The target in these notes is a Knr4/Smi1-like domain-containing protein from Planctomycetia. The starting design is a minibinder, a single small chain of 65 residues built from helices joined by loops, and its acidic residues clearly outnumber its basic ones.

Target sequence: MRKLWARIKAALRASAPDRLAVLAGGATPEVIADAETRLGVTLPVDVRESYAVHNGSGDADVLAHRTMGLIDVPLLSLDAVVRDREMWLGWWEDGSFDDRRADPRGPVRAQWWCRGWVPVTWDGGGDHLCIDLDPASGGVSGQVIYFCHEVGPVEVVAPSWRAYLEGYAADLESGRLRFEGGELVALG

Starting design: MTKDELKALLLEVAEEEGLEITEGSDEQEDAMRFFYGPNPSPEDLDAEENREAFREVLRELAKKR

Folding the sequences together gives this model.
């Protein structure tokens, strides 16, 4: 995991170095365990290893969403992960989404929120990448899904957090994604 | 309305409500997070409709403090 983050940081240092200034250090095992207790889940090993390297990026956009359009986004700290999940669960449990219909692609539960979803990014609105700990039949626990505030869950974007980060690092290194004038753009 | 326009509108409504919320603050981000859950398509609404939703959010958050 540390080498994987080093690849992402090397790409950021080359073309958007200001984003590294607010990238947090790793969470301790105690901070990770506290977050797991507050969430009522056990995080996958690759997710825990990732947070042991960096516990959030503040407002610095170090990762990317692609499902509903290309945008760079921050990594949520574990405190922000817990807070955002509690907000979504609160709305889900009070019936705020009872009149909404979810229609995701692939093995994602067709509901507006799920207790097993752990949001780890945020686009400044209501969209997240989530770690999915309760997939629909045929899914993999720990798969990364995209949640859109307008339509609900959309799709599986990677089979794991490690796979998401590997794909992102490779896209930056190949130039399929690059920063131009401080903006993340895709090359064909 | 864009997300940036919505963020700016939140600050206007906070000032009208007598709340001190600055641009880029944790309070602004918390309000935006709490706003988007019950309001899935605020970009399709006009500023007056979104102001009322922000008033509700800000009053609710003020009760928690």
């Amino acid at each position: 995991m540390r080498k994987l983050w080093a690849r992402i940081k090397a790409a950021l240092r080359a073309s958007a170095p200001d984003r590294l200034a607010v990238l947090a250090g790793g969470a301790t095992p105690e901070v990770i365990a506290d977050a797991e207790t507050r969430l009522g889940v056990t995080l996958p090993v690759d997710v825990r290893e990732s947070y042991a390297v960096h516990n959030g990026s503040g407002d610095a956009d170090v990762l990317a969403h692609r499902t509903m359009g290309l945008i760079d986004v921050p990594l949520l700290s574990l405190d922000a992960v817990v807070r955002d999940r509690e907000m979504w669960l609160g709305w889900w449990e009070d019936g705020s989404f009872d009149d909404r219909r979810a229609d995701p692609r692939g093995p994602v539960r067709a509901q507006w929120w799920c207790r097993g979803w752990v949001p780890v990014t945020w686009d400044g609105g209501g969209d997240h990448l989530c770690i999915d700990l309760d997939p629909a039949s045929g899914g993999v626990s720990g798969q990364v899904i995209y949640f859109c505030h307008e339509v609900g869950p959309v799709e599986v974007v990677a089979p794991s957090w490690r796979a998401y980060l590997e794909g992102y690092a490779a896209d930056l290194e190949s130039g399929r994604l690059r920063f131009e004038g401080g903006e993340l753009v895709a090359l064909g | 309305m864009t997300k940036d326009e919505l963020k700016a509108l939140l600050l206007e409504v906070a000032e009208e409500e007598g709340l001190e919320i600055t641009e880029g603050s944790d309070e602004q981000e918390d309000a935006m997070r709490f706003f988007y859950g019950p309001n899935p398509s605020p970009e399709d609404l006009d500023a007056e409709e979104n102001r009322e939703a922000f008033r509700e959010v800000l009053r609710e958050l003020a009760k928690k403090r």

How does this design sit on the target? The modelling gives no dependable answer: no placement is predicted with confidence, so there are no starting contacts to reason from. Every structure and every outcome below is computed, not measured; a model judges the predicted interfaces, and whether any of these proteins really binds is unknown.

Each mutant is built on the incumbent, the best design so far. Before reading each verdict, try to guess it from the chemistry.

## Mutant 1: E29→K

This substitution swaps an acid for a base on the binder's helix 2. Binding strength for the E29→K mutant is predicted to be higher than for the starting design, and it becomes the incumbent.

With E29 there is no reliable pose to describe. With K29 there is one: the lysine forms a salt bridge with the target's D59 and lies against the target's W122. A likely reason is charge, since a glutamate here would offer D59 a second negative group, whereas lysine offers the opposite one.

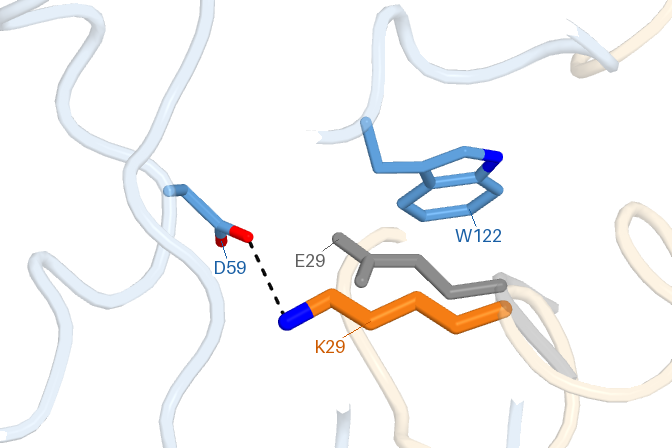
Close-up of E29→K, with the old side chain in gray, the new one in orange and target residues D59 and W122 in blue. These views use one predicted model apiece and draw its polar contacts as dashes; the text goes by what most predictions agree on, which may be fewer bonds.

## Mutant 2: K29→D/M32→R

Two substitutions arrive together on helix 2: K29 becomes acidic, and M32, one helical turn further on, becomes basic. The pair probably impairs binding, according to the model, and the incumbent stays.

In the incumbent, K29 pairs with target D59 and touches W122, while M32 also rests on W122. In the mutant, neither D29 nor R32 has a dependable placement. Putting an aspartate near D59 plausibly hurts through charge repulsion, but the two changes are not separated, so the loss cannot be assigned to either one.

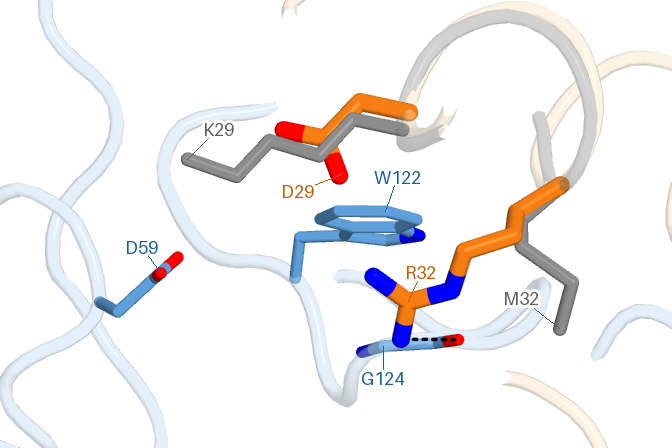
Close-up of K29→D and M32→R, with target residues D59, W122 and G124.

## Mutant 3: P38→L

P38 sits at the end of helix 2, and here it becomes leucine. The predicted verdict on P38→L is improved binding, and the substitution is carried forward.

P38 already lies against target W91. L38 keeps that contact, and its backbone adds a hydrogen bond to target R100. Proline's backbone has less hydrogen-bonding capacity than that of other residues, so the inference is that leucine restores some of it while staying greasy enough for the tryptophan.

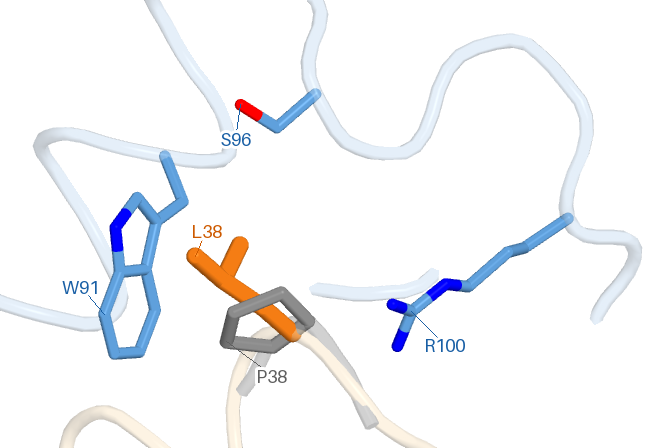
Close-up of P38→L, with target residues W91, S96 and R100.

## Mutant 4: Y36→E

Also on helix 2, Y36 gives up its aromatic ring for a short, charged side chain. The Y36→E mutant should bind the target far less tightly than the incumbent, by the model's estimate, so the substitution is dropped.

In the incumbent, Y36 covers target residues G125, G126 and H149. With E36, the confident pose disappears. The glycines have no side chains of their own, so a broad ring probably suits this surface better than a carboxylate, which has neither the size nor the aromatic face.

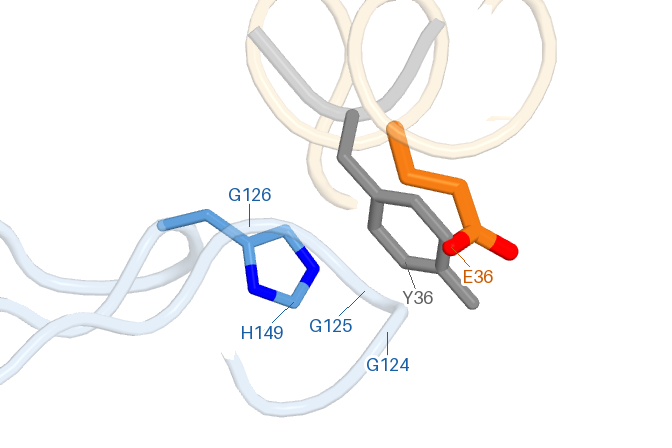
Close-up of Y36→E, with target residues G124, G125, G126 and H149.

## Mutant 5: D44→Y

D44 lies in the loop after helix 2, and the substitution replaces a small acid with a large aromatic. It would seem that D44→Y leaves predicted affinity for the target much lower, and the incumbent stands.

D44 makes no lasting contact with the target, so no obvious interaction is given up. Even so, the mutant has no trustworthy pose. The contacts do not explain the size of this drop.

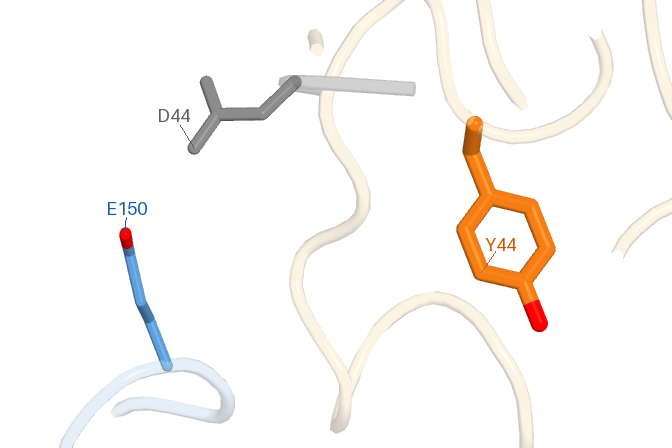
Close-up of D44→Y, with the variant laid onto the earlier design's pose and target residue E150 shown.

## Mutant 6: R33→E

R33 is on helix 2, and this substitution reverses its charge. The model says R33→E weakens the interface with the target, and the mutant is set aside.

R33 has a mixed position: it forms a salt bridge with target D84 and packs against D84, M87 and W122, yet it also sits near the like charge of R83. E33 keeps the packing, extends it to W88, and gains hydrogen bonds to W88, W122 and H128. Elsewhere, binder S41 picks up a hydrogen bond to E150. Against these gains, the salt bridge is gone, and both E33 and the binder's D30 now crowd D84 with negative charge. That repulsion probably outweighs the new hydrogen bonds.

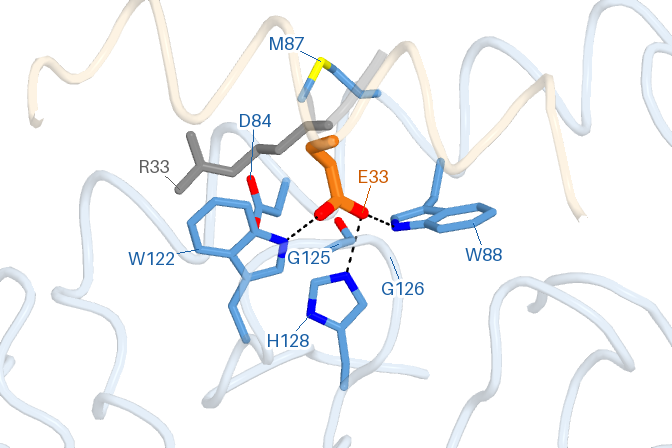
Close-up of R33→E, with target residues D84, M87, W88, W122, G125, G126 and H128.

## Mutant 7: L38→N

Position 38 is revisited, with leucine giving way to a small polar side chain. Binding strength for the L38→N mutant seems lower than for the incumbent, as predicted, so L38 remains.

L38 packs on target W91, and its backbone hydrogen-bonds to R100. N38 makes only marginal contact with either residue, and the binder's D30 loses its contact with M87. The likely reason is polarity: asparagine offers a tryptophan much less hydrophobic surface than leucine does.

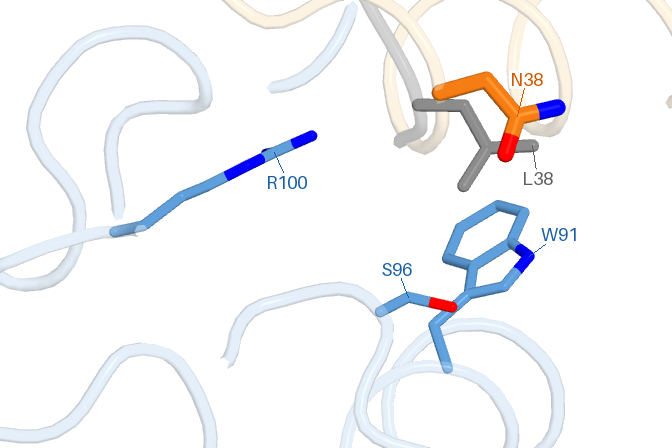
Close-up of L38→N, with target residues W91, S96 and R100.

## Mutant 8: F34→Q

F34, on helix 2, is exchanged for a polar but fairly long side chain. F34→Q probably makes no difference to binding, in the model's view, and the incumbent is kept.

F34 lies against target W91. Q34 still reaches W91 and adds M87, while the binder's D30 lets go of M87. An aromatic ring is evidently not essential here in the predictions, perhaps because glutamine is long enough to keep the surface covered.

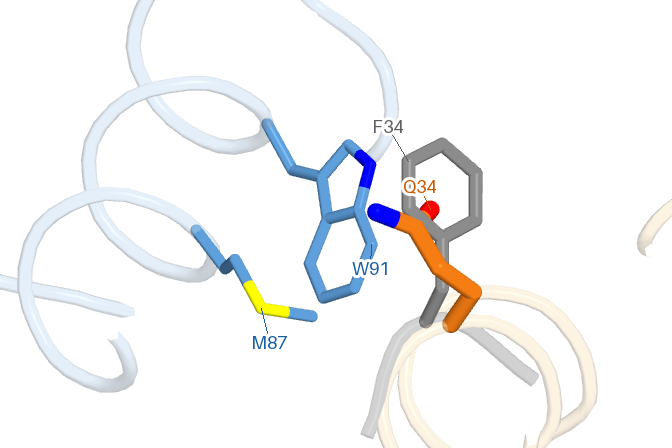
Close-up of F34→Q, with target residues M87 and W91.

## Mutant 9: K3→Q/P40→E

This mutant changes two separate regions: K3 on helix 1 loses its charge, and P40 in the loop after helix 2 becomes acidic. The predicted verdict on K3→Q/P40→E is reduced binding, and neither substitution is kept.

The side chain of K3 hydrogen-bonds to the backbone of target D123, forms a salt bridge with D123 and packs on G124. Q3 keeps everything except the salt bridge. E40, meanwhile, retains P40's packing on R100 and its backbone hydrogen bond to H149, and gains a salt bridge with R100. The lost charge pair at D123 may be the cost, but with both positions altered this stays a suspicion.

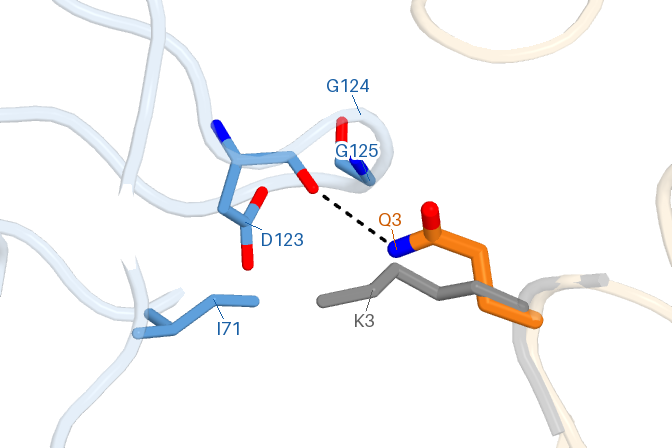
Close-up of K3→Q, with target residues I71, D123, G124 and G125.

## Mutant 10: R33→L/R51→K

Position 33 returns, this time with a greasy side chain, alongside a conservative change at R51 on helix 3. The R33→L/R51→K mutant should bind the target more tightly than the incumbent, by prediction, and both substitutions are carried forward.

L33 gives up R33's salt bridge with D84 but also its closeness to R83. It packs on D84, M87, W88, W122 and H128, a wider set than before. F34 now reaches M87 as well, though D30 comes near the like charge of D84. Position 51 has no steady target contact before or after. Hydrophobic burial among the aromatics is the probable gain, although R51→K is not tested alone.

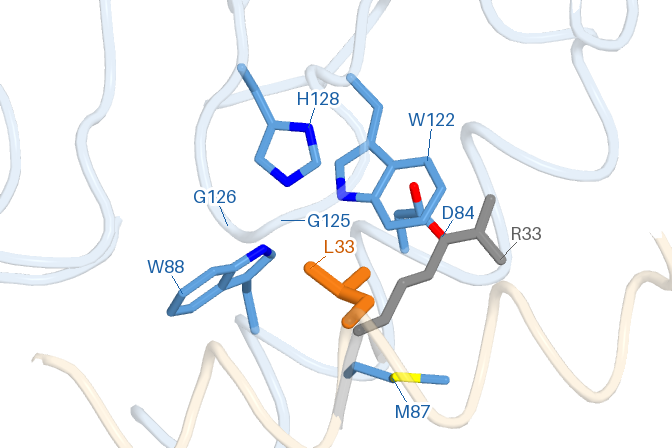
Close-up of R33→L, with target residues D84, M87, W88, W122, G125, G126 and H128.

## Mutant 11: K29→Y

K29 is replaced by an aromatic residue, a reasonable idea beside a tryptophan. It would seem that K29→Y leaves predicted affinity for the target lower, and K29 stays.

Y29 still packs on W122 and touches D59, but the salt bridge with D59 is lost. Since the tryptophan contact survives, the missing positive charge is the likeliest reason.

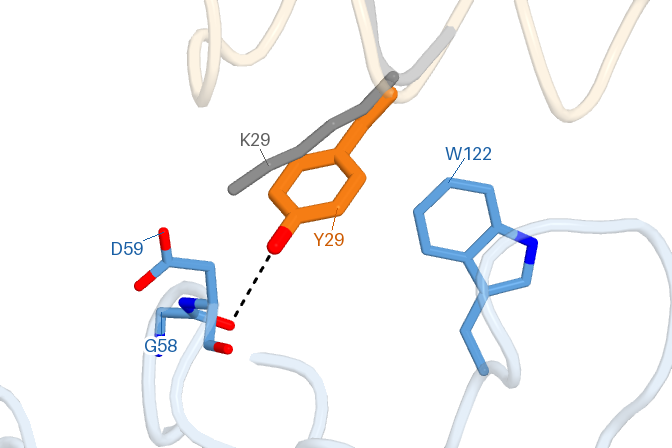
Close-up of K29→Y, with target residues G58, D59 and W122.

## Mutant 12: K7→V/M32→G

K7 on helix 1 becomes a small hydrophobic residue, and M32 on helix 2 loses its side chain altogether. The model says K7→V/M32→G greatly weakens the interface with the target, and the incumbent holds.

K7 only grazes target G124, whereas M32 packs on W122. The mutant yields no reliable pose for either position. Glycine leaves nothing to cover the tryptophan, which makes M32→G the more natural suspect, but the pair does not prove it.

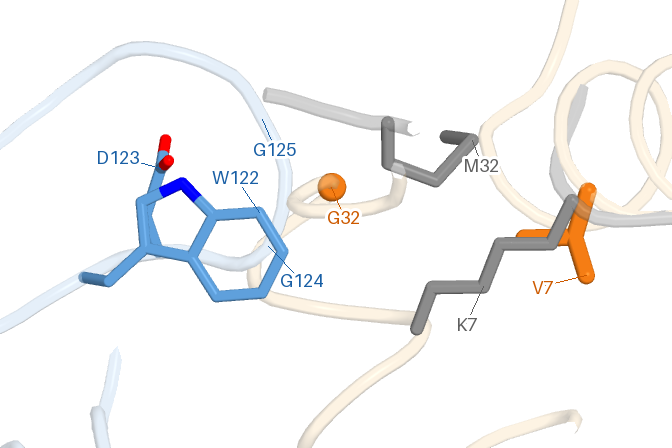
Close-up of K7→V and M32→G, with the variant laid onto the earlier design's pose and target residues W122, D123, G124 and G125 shown.

## Mutant 13: G37→P

G37, near the end of helix 2, changes from the most flexible residue to the most rigid. Binding strength for the G37→P mutant seems far lower than for the incumbent, as computed, and the substitution is rejected.

The backbone of G37 hydrogen-bonds to target R100. P37 leaves no confident placement. Proline restricts the chain and reduces its hydrogen-bonding capacity, so either effect could plausibly undo this contact.

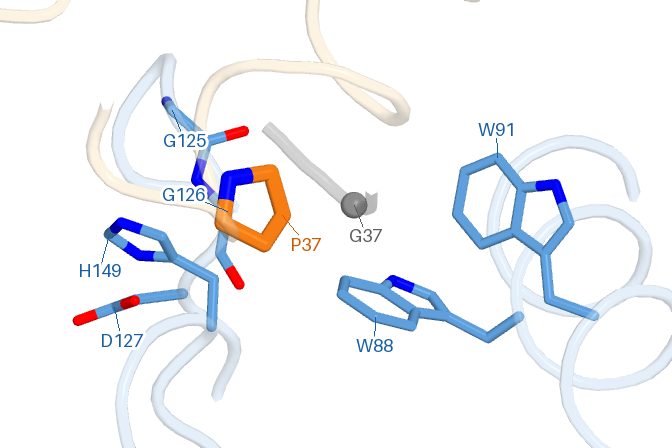
Close-up of G37→P, with the variant laid onto the earlier design's pose and target residues W88, W91, G125, G126, D127 and H149 shown.

## Mutant 14: L33→Y

L33 becomes a larger aromatic with a polar hydroxyl. L33→Y probably impairs binding severely, according to the model, and L33 is retained.

L33 is in contact with D84, M87, W88, W122 and H128. With Y33, that dependable arrangement is gone. Size is a sensible inference: a side chain already surrounded by five target residues may have little room to grow.

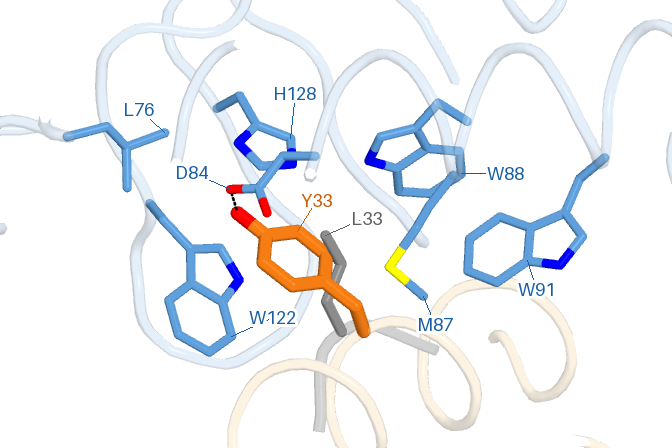
Close-up of L33→Y, with target residues L76, D84, M87, W88, W91, W122 and H128.

## Mutant 15: D46→S

D46 lies in the loop between helices 2 and 3, and the substitution replaces its charge with a small neutral side chain. The predicted verdict on D46→S is improved binding, and S46 enters the incumbent.

Neither D46 nor S46 makes a steady contact with the target. The interface therefore gives no direct reason for the gain.

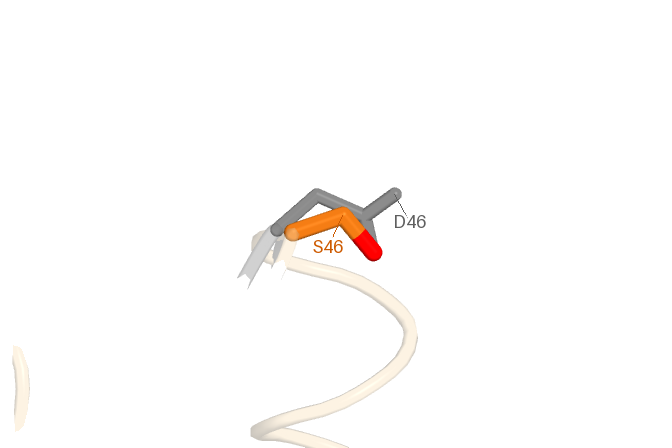
Close-up of D46→S, where no target residue is close enough to be drawn.

## The final design

The last incumbent is the overall best. It carries E29→K, R33→L, P38→L, D46→S and R51→K, and is predicted to bind far more tightly than the starting design, now with a confident pose.

Final design: MTKDELKALLLEVAEEEGLEITEGSDEQKDAMLFFYGLNPSPEDLSAEENKEAFREVLRELAKKR

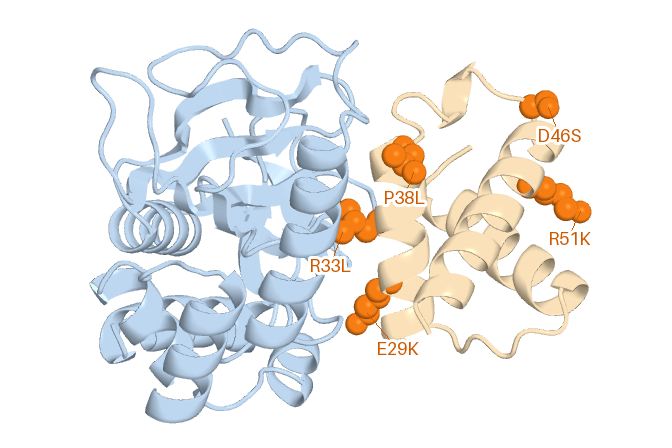
The whole final complex, with the target in pale blue, the binder in pale orange and the side chains that differ from the start as orange spheres.

## What this target wants from a binder

The predictions favor a helix 2 that lays a mostly hydrophobic face across the target's M87, W88, W91 and W122. Position 33 wants a leucine: arginine is workable, glutamate is worse, and tyrosine is far worse. Position 38 also favors leucine, over both proline and asparagine. M32 covers W122 and is worth keeping, though both of its replacements were tested only in pairs. Position 34 is more forgiving, accepting phenylalanine or glutamine.

Charge matters at the edges. Position 29 favors lysine, facing D59; tyrosine keeps the packing but not the predicted strength. K3 plays a similar part at D123, with less certainty because it changed together with P40. In the final model, binder D26 and D30 both pair with target R83, although neither was varied.

Y36 should stay aromatic over G125, G126 and H149, and G37 should stay glycine. Avoid adding acids near D59 or D84, and note that the binder's E43 still sits close to the like charge of E150, an untested spot. Finally, leave room for surprises in the loop after helix 2: D44→Y and D46→S both shift the prediction without a contact to explain it.